# Reading the interface of a nucleotidyltransferase minibinder

A phenylalanine juts from a helix of the target, a nucleotidyltransferase family protein from Luteipulveratus sp. YIM 133132. Together with a leucine and a valine, it forms a hydrophobic patch bordered by polar and charged side chains. All structures here are computed, and their binding effects are estimates that no experiment has tested.

Target sequence: MRPSIALRRHRAEAERVAARHRAVEMRVFGSVAWGEDRPGSDLDLLASFAPDASLFDQVELAQELEDLLGVRVDVVSAAAQGPAPTSSAPPPSRGDRRPC

Starting minibinder, 71 residues: SRLMRYMGQLKALAERLAKVKITDPRMRRSAELWLKRFRRFVAAGPRIPMSEYEQLVRDFRKFVERAEAAQ

The binder meets that patch, target L55, F56 and V59, with its helices 2 and 3. Each candidate is made from, and compared with, the best design so far, called the template.

## 1. L33F

Binder L33, on helix 2, rests against target V59. What happens when it becomes phenylalanine?

The candidate ranks worse and is set aside. It has no reliable bound pose, so its contacts are unknown, but a rigid ring may fit this spot less easily than leucine.

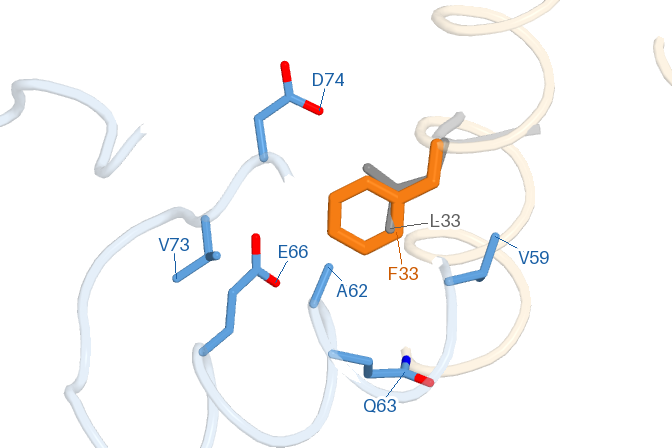
L33F, with the old side chain gray, the new one orange, and target residues including V59, A62 and Q63 blue. Only one of the repeated predictions is pictured each time, with dashes for its possible hydrogen bonds; the text goes by what most predictions agree on, which may be fewer bonds.

## 2. S30Y and D59E

Binder S30, on helix 2, hydrogen-bonds to target Q63. Binder D59, on helix 3, hydrogen-bonds to the backbone of target L55 and lies against L55 and F56. How does enlarging both play out?

Predicted binding weakens sharply, and the binder's placement becomes uncertain. Either edit could disrupt a short-range hydrogen bond, and this pair cannot separate them.

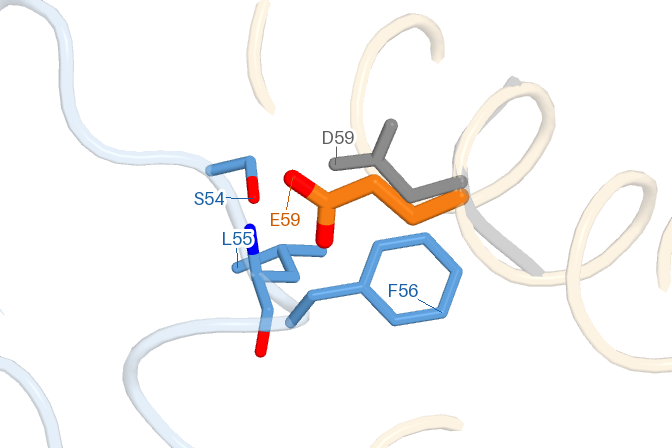
D59E, overlaid on the template's pose, beside target S54, L55 and F56.

## 3. L56F and K62A

On helix 3, binder L56 touches target L55, and binder K62 lies along target F56. What if the first grows and the second shrinks?

This pair ranks worse, with no dependable pose. Crowding by the new ring and loss of lysine's long carbon chain are both plausible causes.

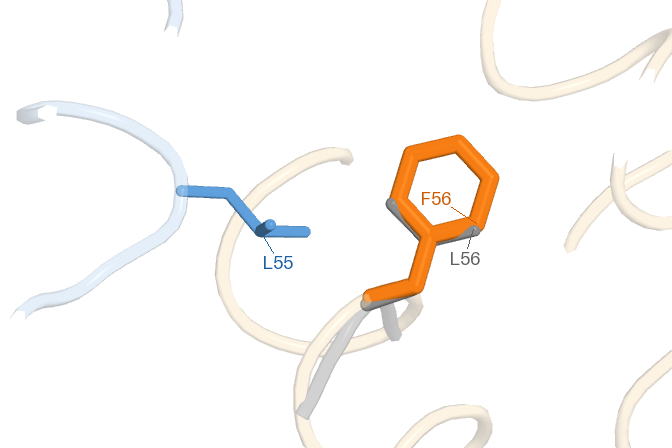
Binder L56F beside target L55.

## 4. D59E

Binder D59 holds the target backbone at L55 and touches target F56. What does lengthening it do when nothing else changes?

The candidate ranks far worse and cannot be placed with confidence. This edit alone could therefore account for candidate 2. Since the charge is unchanged, the backbone hydrogen bond probably depends on aspartate's exact reach.

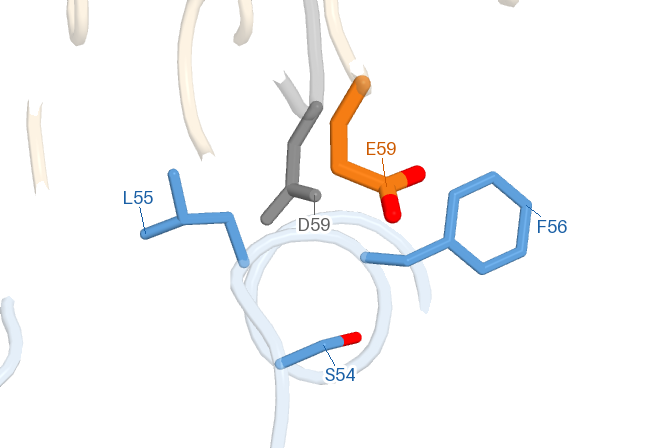
D59E beside target S54, L55 and F56.

## 5. R29Q and R47E

Binder R29, on helix 2, forms a salt bridge with target E66, hydrogen-bonds to the V73 backbone, and leans on Q63 and the like-charged R72. Binder R47, in a loop, grazes target P83. What follows from replacing both arginines?

Binding is predicted to weaken greatly, and no clear pose emerges. R29 has more to lose and is the likelier cause, though the edits are not separated.

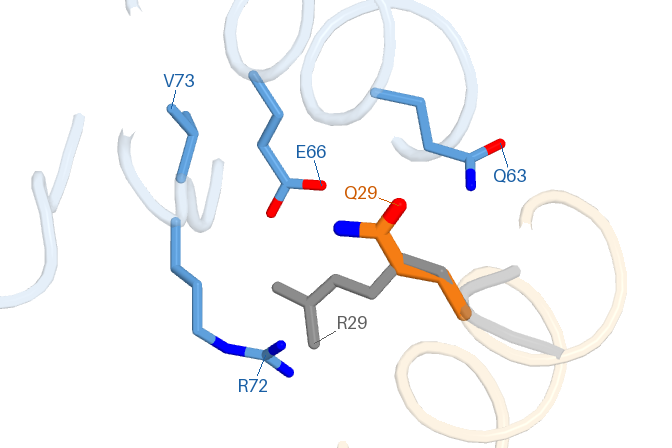
R29Q, overlaid on the template's pose, with target Q63, E66, R72 and V73.

## 6. K36R

Binder K36, on helix 2, lies against target D74 in a salt bridge. How does another positive side chain compare?

Arginine ranks worse, leaving the pose unresolved. Its broad, flat tip may need a different geometry from lysine's compact amine.

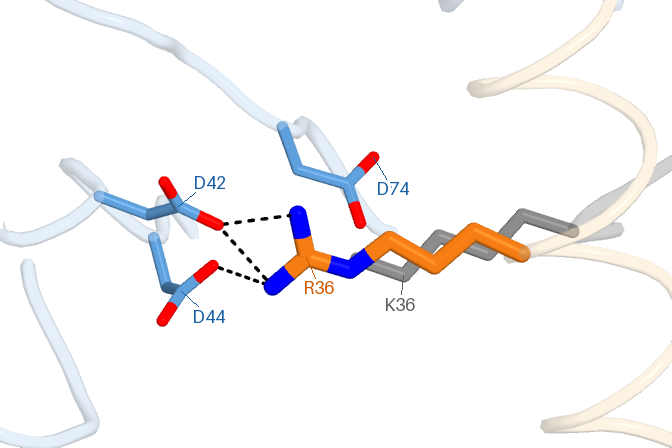
K36R near target D42, D44 and D74.

## 7. R40Y

One helical turn along, binder R40 also pairs with target D74. What does tyrosine do here?

It is predicted to weaken binding. There is no trustworthy pose to inspect, but a neutral ring cannot keep the salt bridge, which is the likely cost.

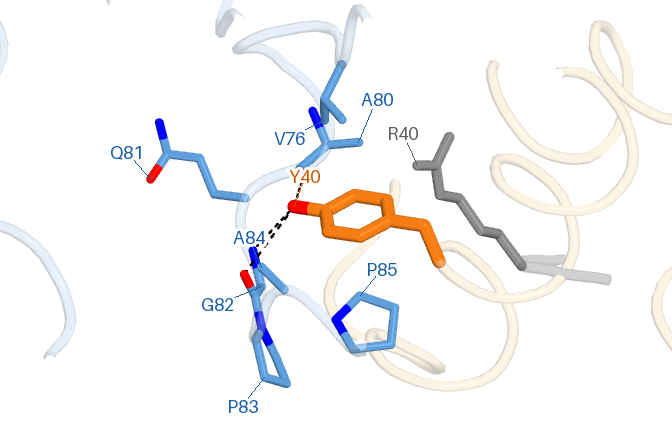
R40Y with target V76 and the stretch from A80 to P85.

## 8. V42M

Binder V42, on helix 2, makes no lasting contact with the target. How does methionine fare in its place?

The candidate ranks better and becomes the template. M42 also lacks a steady contact, while binder Q55 gains a hydrogen bond to the backbone of target A53. The contacts do not directly explain the gain; methionine may suit the helix better than branched valine.

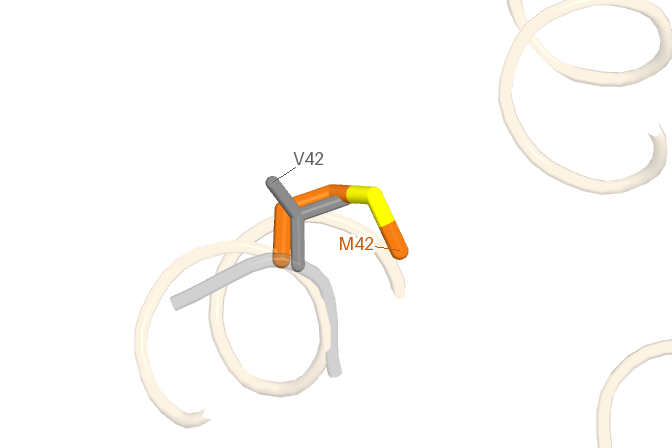
V42M, with no target residue close enough to draw.

## 9. R26H and D59Q

Binder R26, on helix 2, pairs with target D67, touches Q63 and hydrogen-bonds to it through its own backbone. Binder D59 still bonds to the target L55 backbone. What comes of editing both?

The result ranks far worse, with no settled pose. Histidine probably gives up the salt bridge, and glutamine, like glutamate, may be too long for position 59. Either could be responsible.

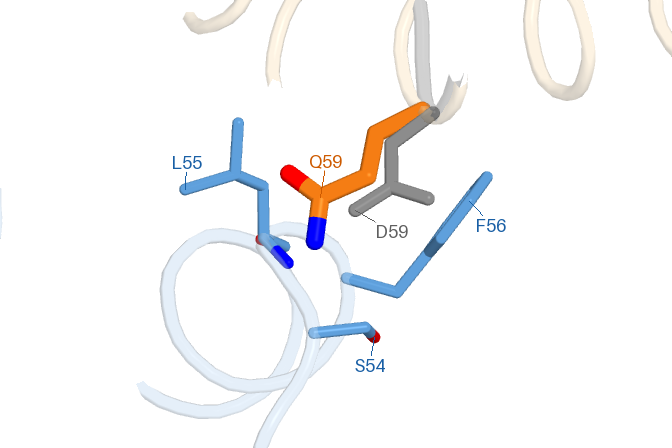
D59Q, overlaid on the template's pose, beside target S54, L55 and F56.

## 10. Q55F

Binder Q55, on helix 3, bonds to the target A53 backbone and rests on target L55. What does an aromatic ring change?

Predicted binding weakens. Binder F55 only brushes target L55 and cannot supply the hydrogen bond. That loss seems to outweigh new contacts from binder L33, R40 and F41 to target A62, V76 and A80, respectively.

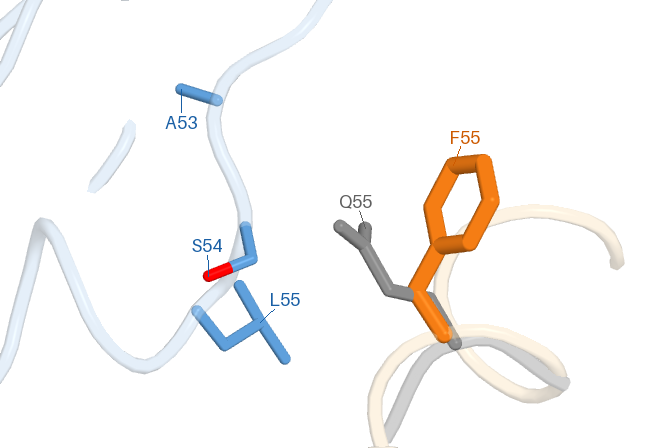
Binder Q55F beside target A53, S54 and L55.

## 11. R29L

Binder R29 links target E66 to the V73 backbone while lying near target R72. How does an uncharged, hydrophobic replacement rank?

It ranks far worse, and its pose is uncertain. Leucine removes any repulsion from R72, but arginine's salt bridge and hydrogen bond apparently matter much more.

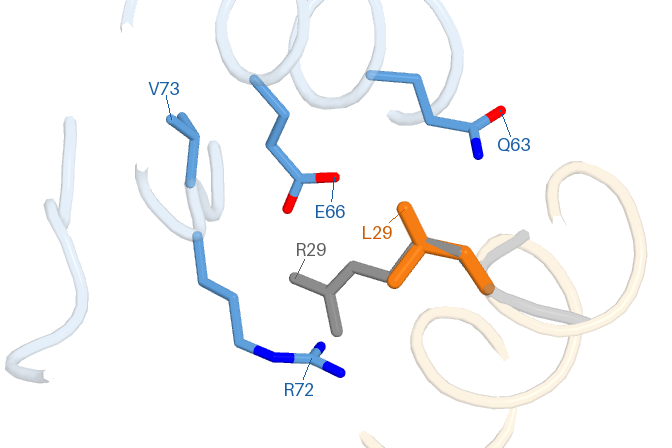
R29L, overlaid on the template's pose, with target Q63, E66, R72 and V73.

## 12. W34F

Binder W34, on helix 2, covers target L55, F56 and V59. What is the effect of a smaller ring?

The edit is predicted to strengthen binding and joins V42M in the template. F34 covers the same residues. Elsewhere, binder R26 gains a hydrogen bond to target Q63, and binder F41 and E52 reach target A80 and A79. The smaller ring may let the helices settle closer.

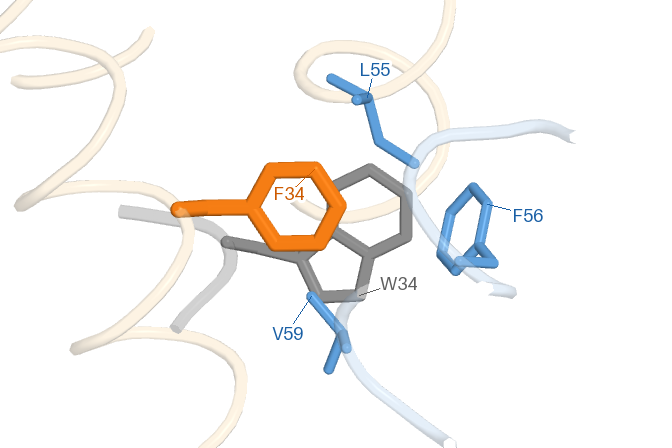
W34F against target L55, F56 and V59.

## 13. R37I and Q55K

Binder R37, on helix 2, touches target L55 and hydrogen-bonds to Q58. Binder Q55 contacts target L55 and the A53 backbone. What happens with isoleucine and lysine in their places?

The pair ranks far better, and both edits enter the template. I37 nestles against target L55 and Q58, while K55 keeps glutamine's contacts. Binder L33 and I48 gain contact with target A62 and A80. Binder R26 loses its added bond to Q63, L33 its contact with target D74, and K36 a salt bridge to target D42.

Isoleucine plausibly suits the edge of the hydrophobic patch, and lysine can still donate a hydrogen bond, but neither edit can be credited alone.

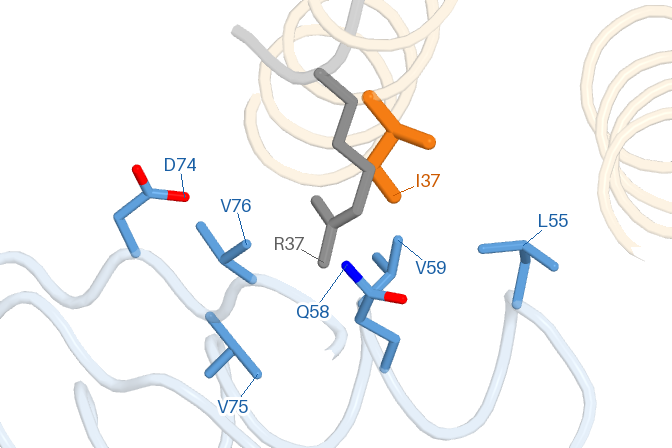
R37I with target residues including L55, Q58 and V59.

## 14. S30Y and L33Y

Binder S30 hydrogen-bonds to target Q63, and binder L33 now sits on target V59, A62 and Q63. How do two tyrosines compare?

They rank worse. Both lie against the target helix, Y30 bonding to target E60 and Y33 to E66 and the V73 backbone. However, binder R26 loses its backbone bond to Q63, and R29 loses its hold on Q63 and V73. The rings appear to displace more valuable contacts than they add.

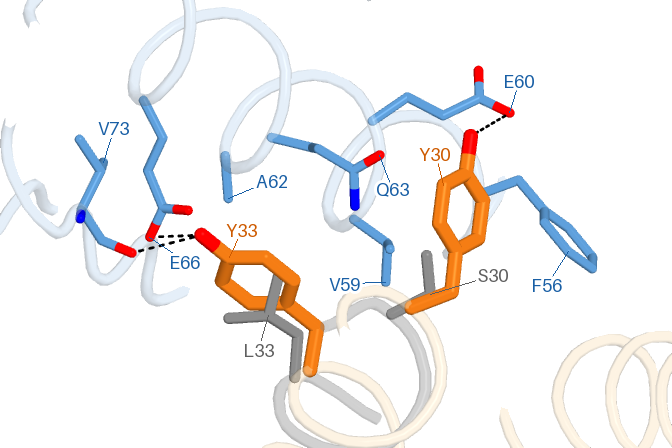
S30Y and L33Y with target residues including V59, E60, Q63, E66 and V73.

## 15. S30L and F34L

Binder S30 bonds to target Q63, while binder F34 spans target L55, F56 and V59. What if both become leucine?

A large loss in binding is predicted. L30 trades the hydrogen bond for contact with target V59, E60 and Q63, and L34 reaches only V59. Binder R29 and R66 slip off target Q63 and F56, although binder R26 and L56 gain contacts. Thinner coverage of the patch, bulk at position 30, or both may be to blame.

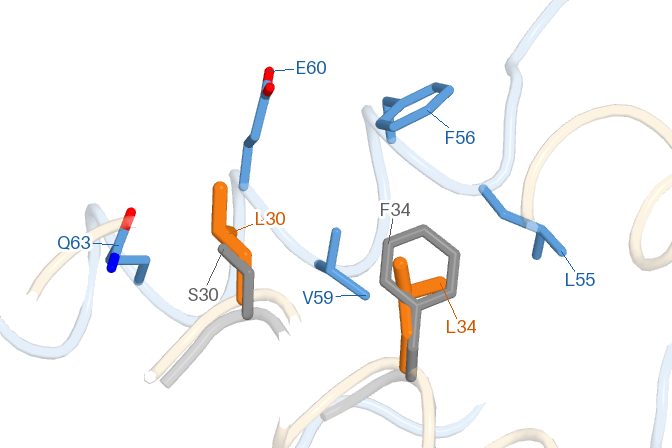
S30L and F34L with target L55, F56, V59, E60 and Q63.

## 16. R47S

Binder loop residue R47 skims target Q81, G82 and P83. What does shortening it to serine do?

The ranking is essentially unchanged, and the template stays. S47 just grazes G82, suggesting that this position contributes little.

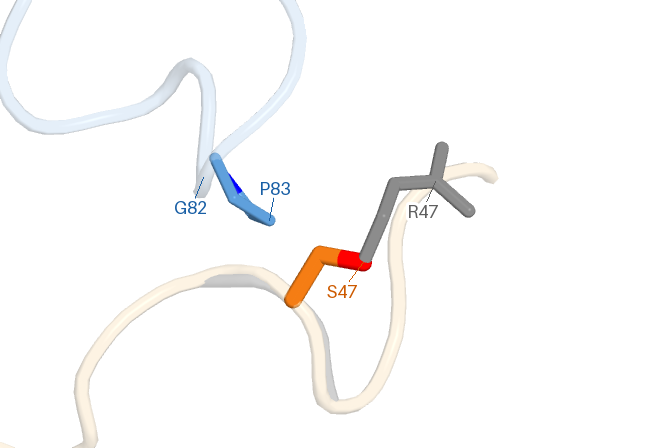
R47S near target G82 and P83.

## 17. R29D

Binder R29 still engages target E66, Q63 and the V73 backbone, next to the positive R72. What does reversing its charge do?

The reversal ranks worse. D29 makes only glancing contact with Q63, and binder R40 loses contact with target V76. Aspartate is probably too short to exploit R72, and it cannot pair with E66.

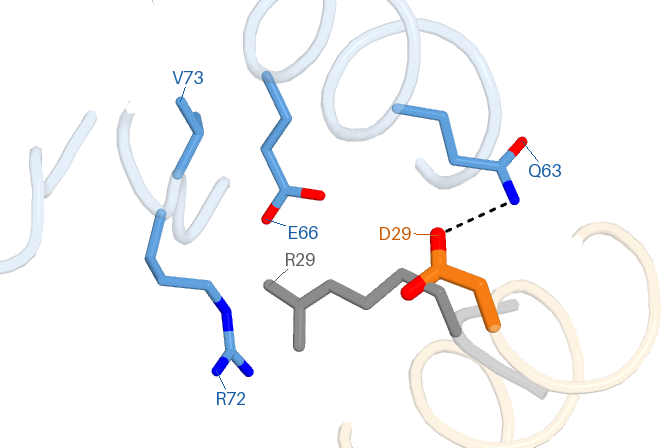
R29D with target Q63, E66, R72 and V73.

## 18. E32Q and R58M

In this template, binder E32 on helix 2 lightly touches target R72, and binder R58 on helix 3 brushes target S54. What follows from neutralizing both?

Predicted binding holds about level, so neither edit is kept. Neither new side chain contacts the target steadily, as expected of peripheral positions.

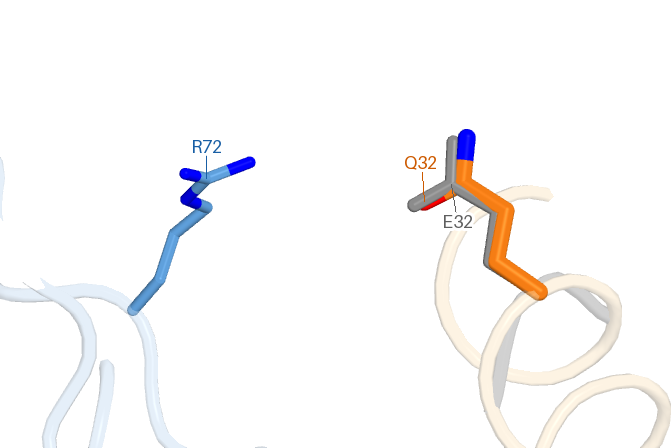
E32Q near target R72.

## 19. R47L

Binder R47 lies loosely beside target Q81 through P83. How does a hydrophobic side chain fare there?

It ranks about even with the template and is not adopted. L47 scarcely reaches Q81, so it probably buries too little surface to matter.

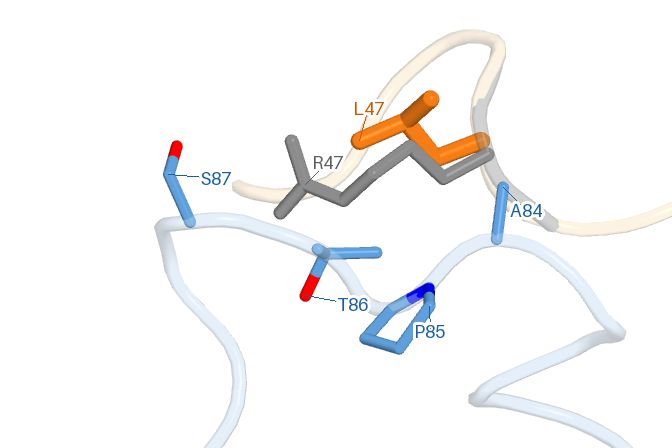
R47L near target A84, P85, T86 and S87.

## The best design

Candidate 13, carrying W34F, R37I, V42M and Q55K, is the best overall. It ranks far better than the start, and its interface is predicted with confidence.

Final sequence: SRLMRYMGQLKALAERLAKVKITDPRMRRSAELFLKIFRRFMAAGPRIPMSEYEKLVRDFRKFVERAEAAQ

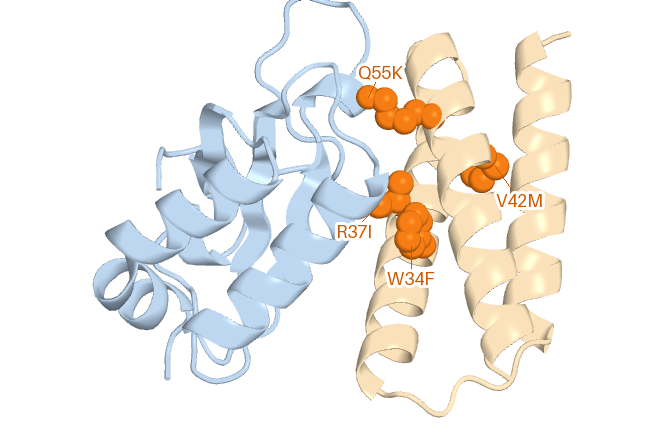
The final complex, with the target pale blue, the binder pale orange, and the side chains changed by W34F, R37I, V42M and Q55K as orange spheres.

## What this target wants

The predictions favor moderately sized hydrophobic side chains over target L55, F56 and V59: leucine at binder position 33, phenylalanine at 34, and isoleucine at 37, the last tested only alongside Q55K. Binder K62, F63 and R66 further enclose target F56, while F41, I48 and E52 extend the interface to target A79 and A80. Methionine is favored at 42, apparently indirectly.

Around the patch, the predictions favor precisely placed polar groups. These are aspartate at binder position 59 for the target L55 backbone, a hydrogen-bond donor at 55 for the A53 backbone, and arginines at 29 and 40 for target E66 and D74. Binder R26 and the small S30 engage target D67 and Q63, though neither is edited alone.

The predictions argue against lengthening binder D59, replacing R29, or placing aromatic rings at 33, 40 or 55, and even the conservative K36R ranks worse. Binder positions 32, 47 and 58 appear tolerant, but offer no predicted gain with the side chains tried.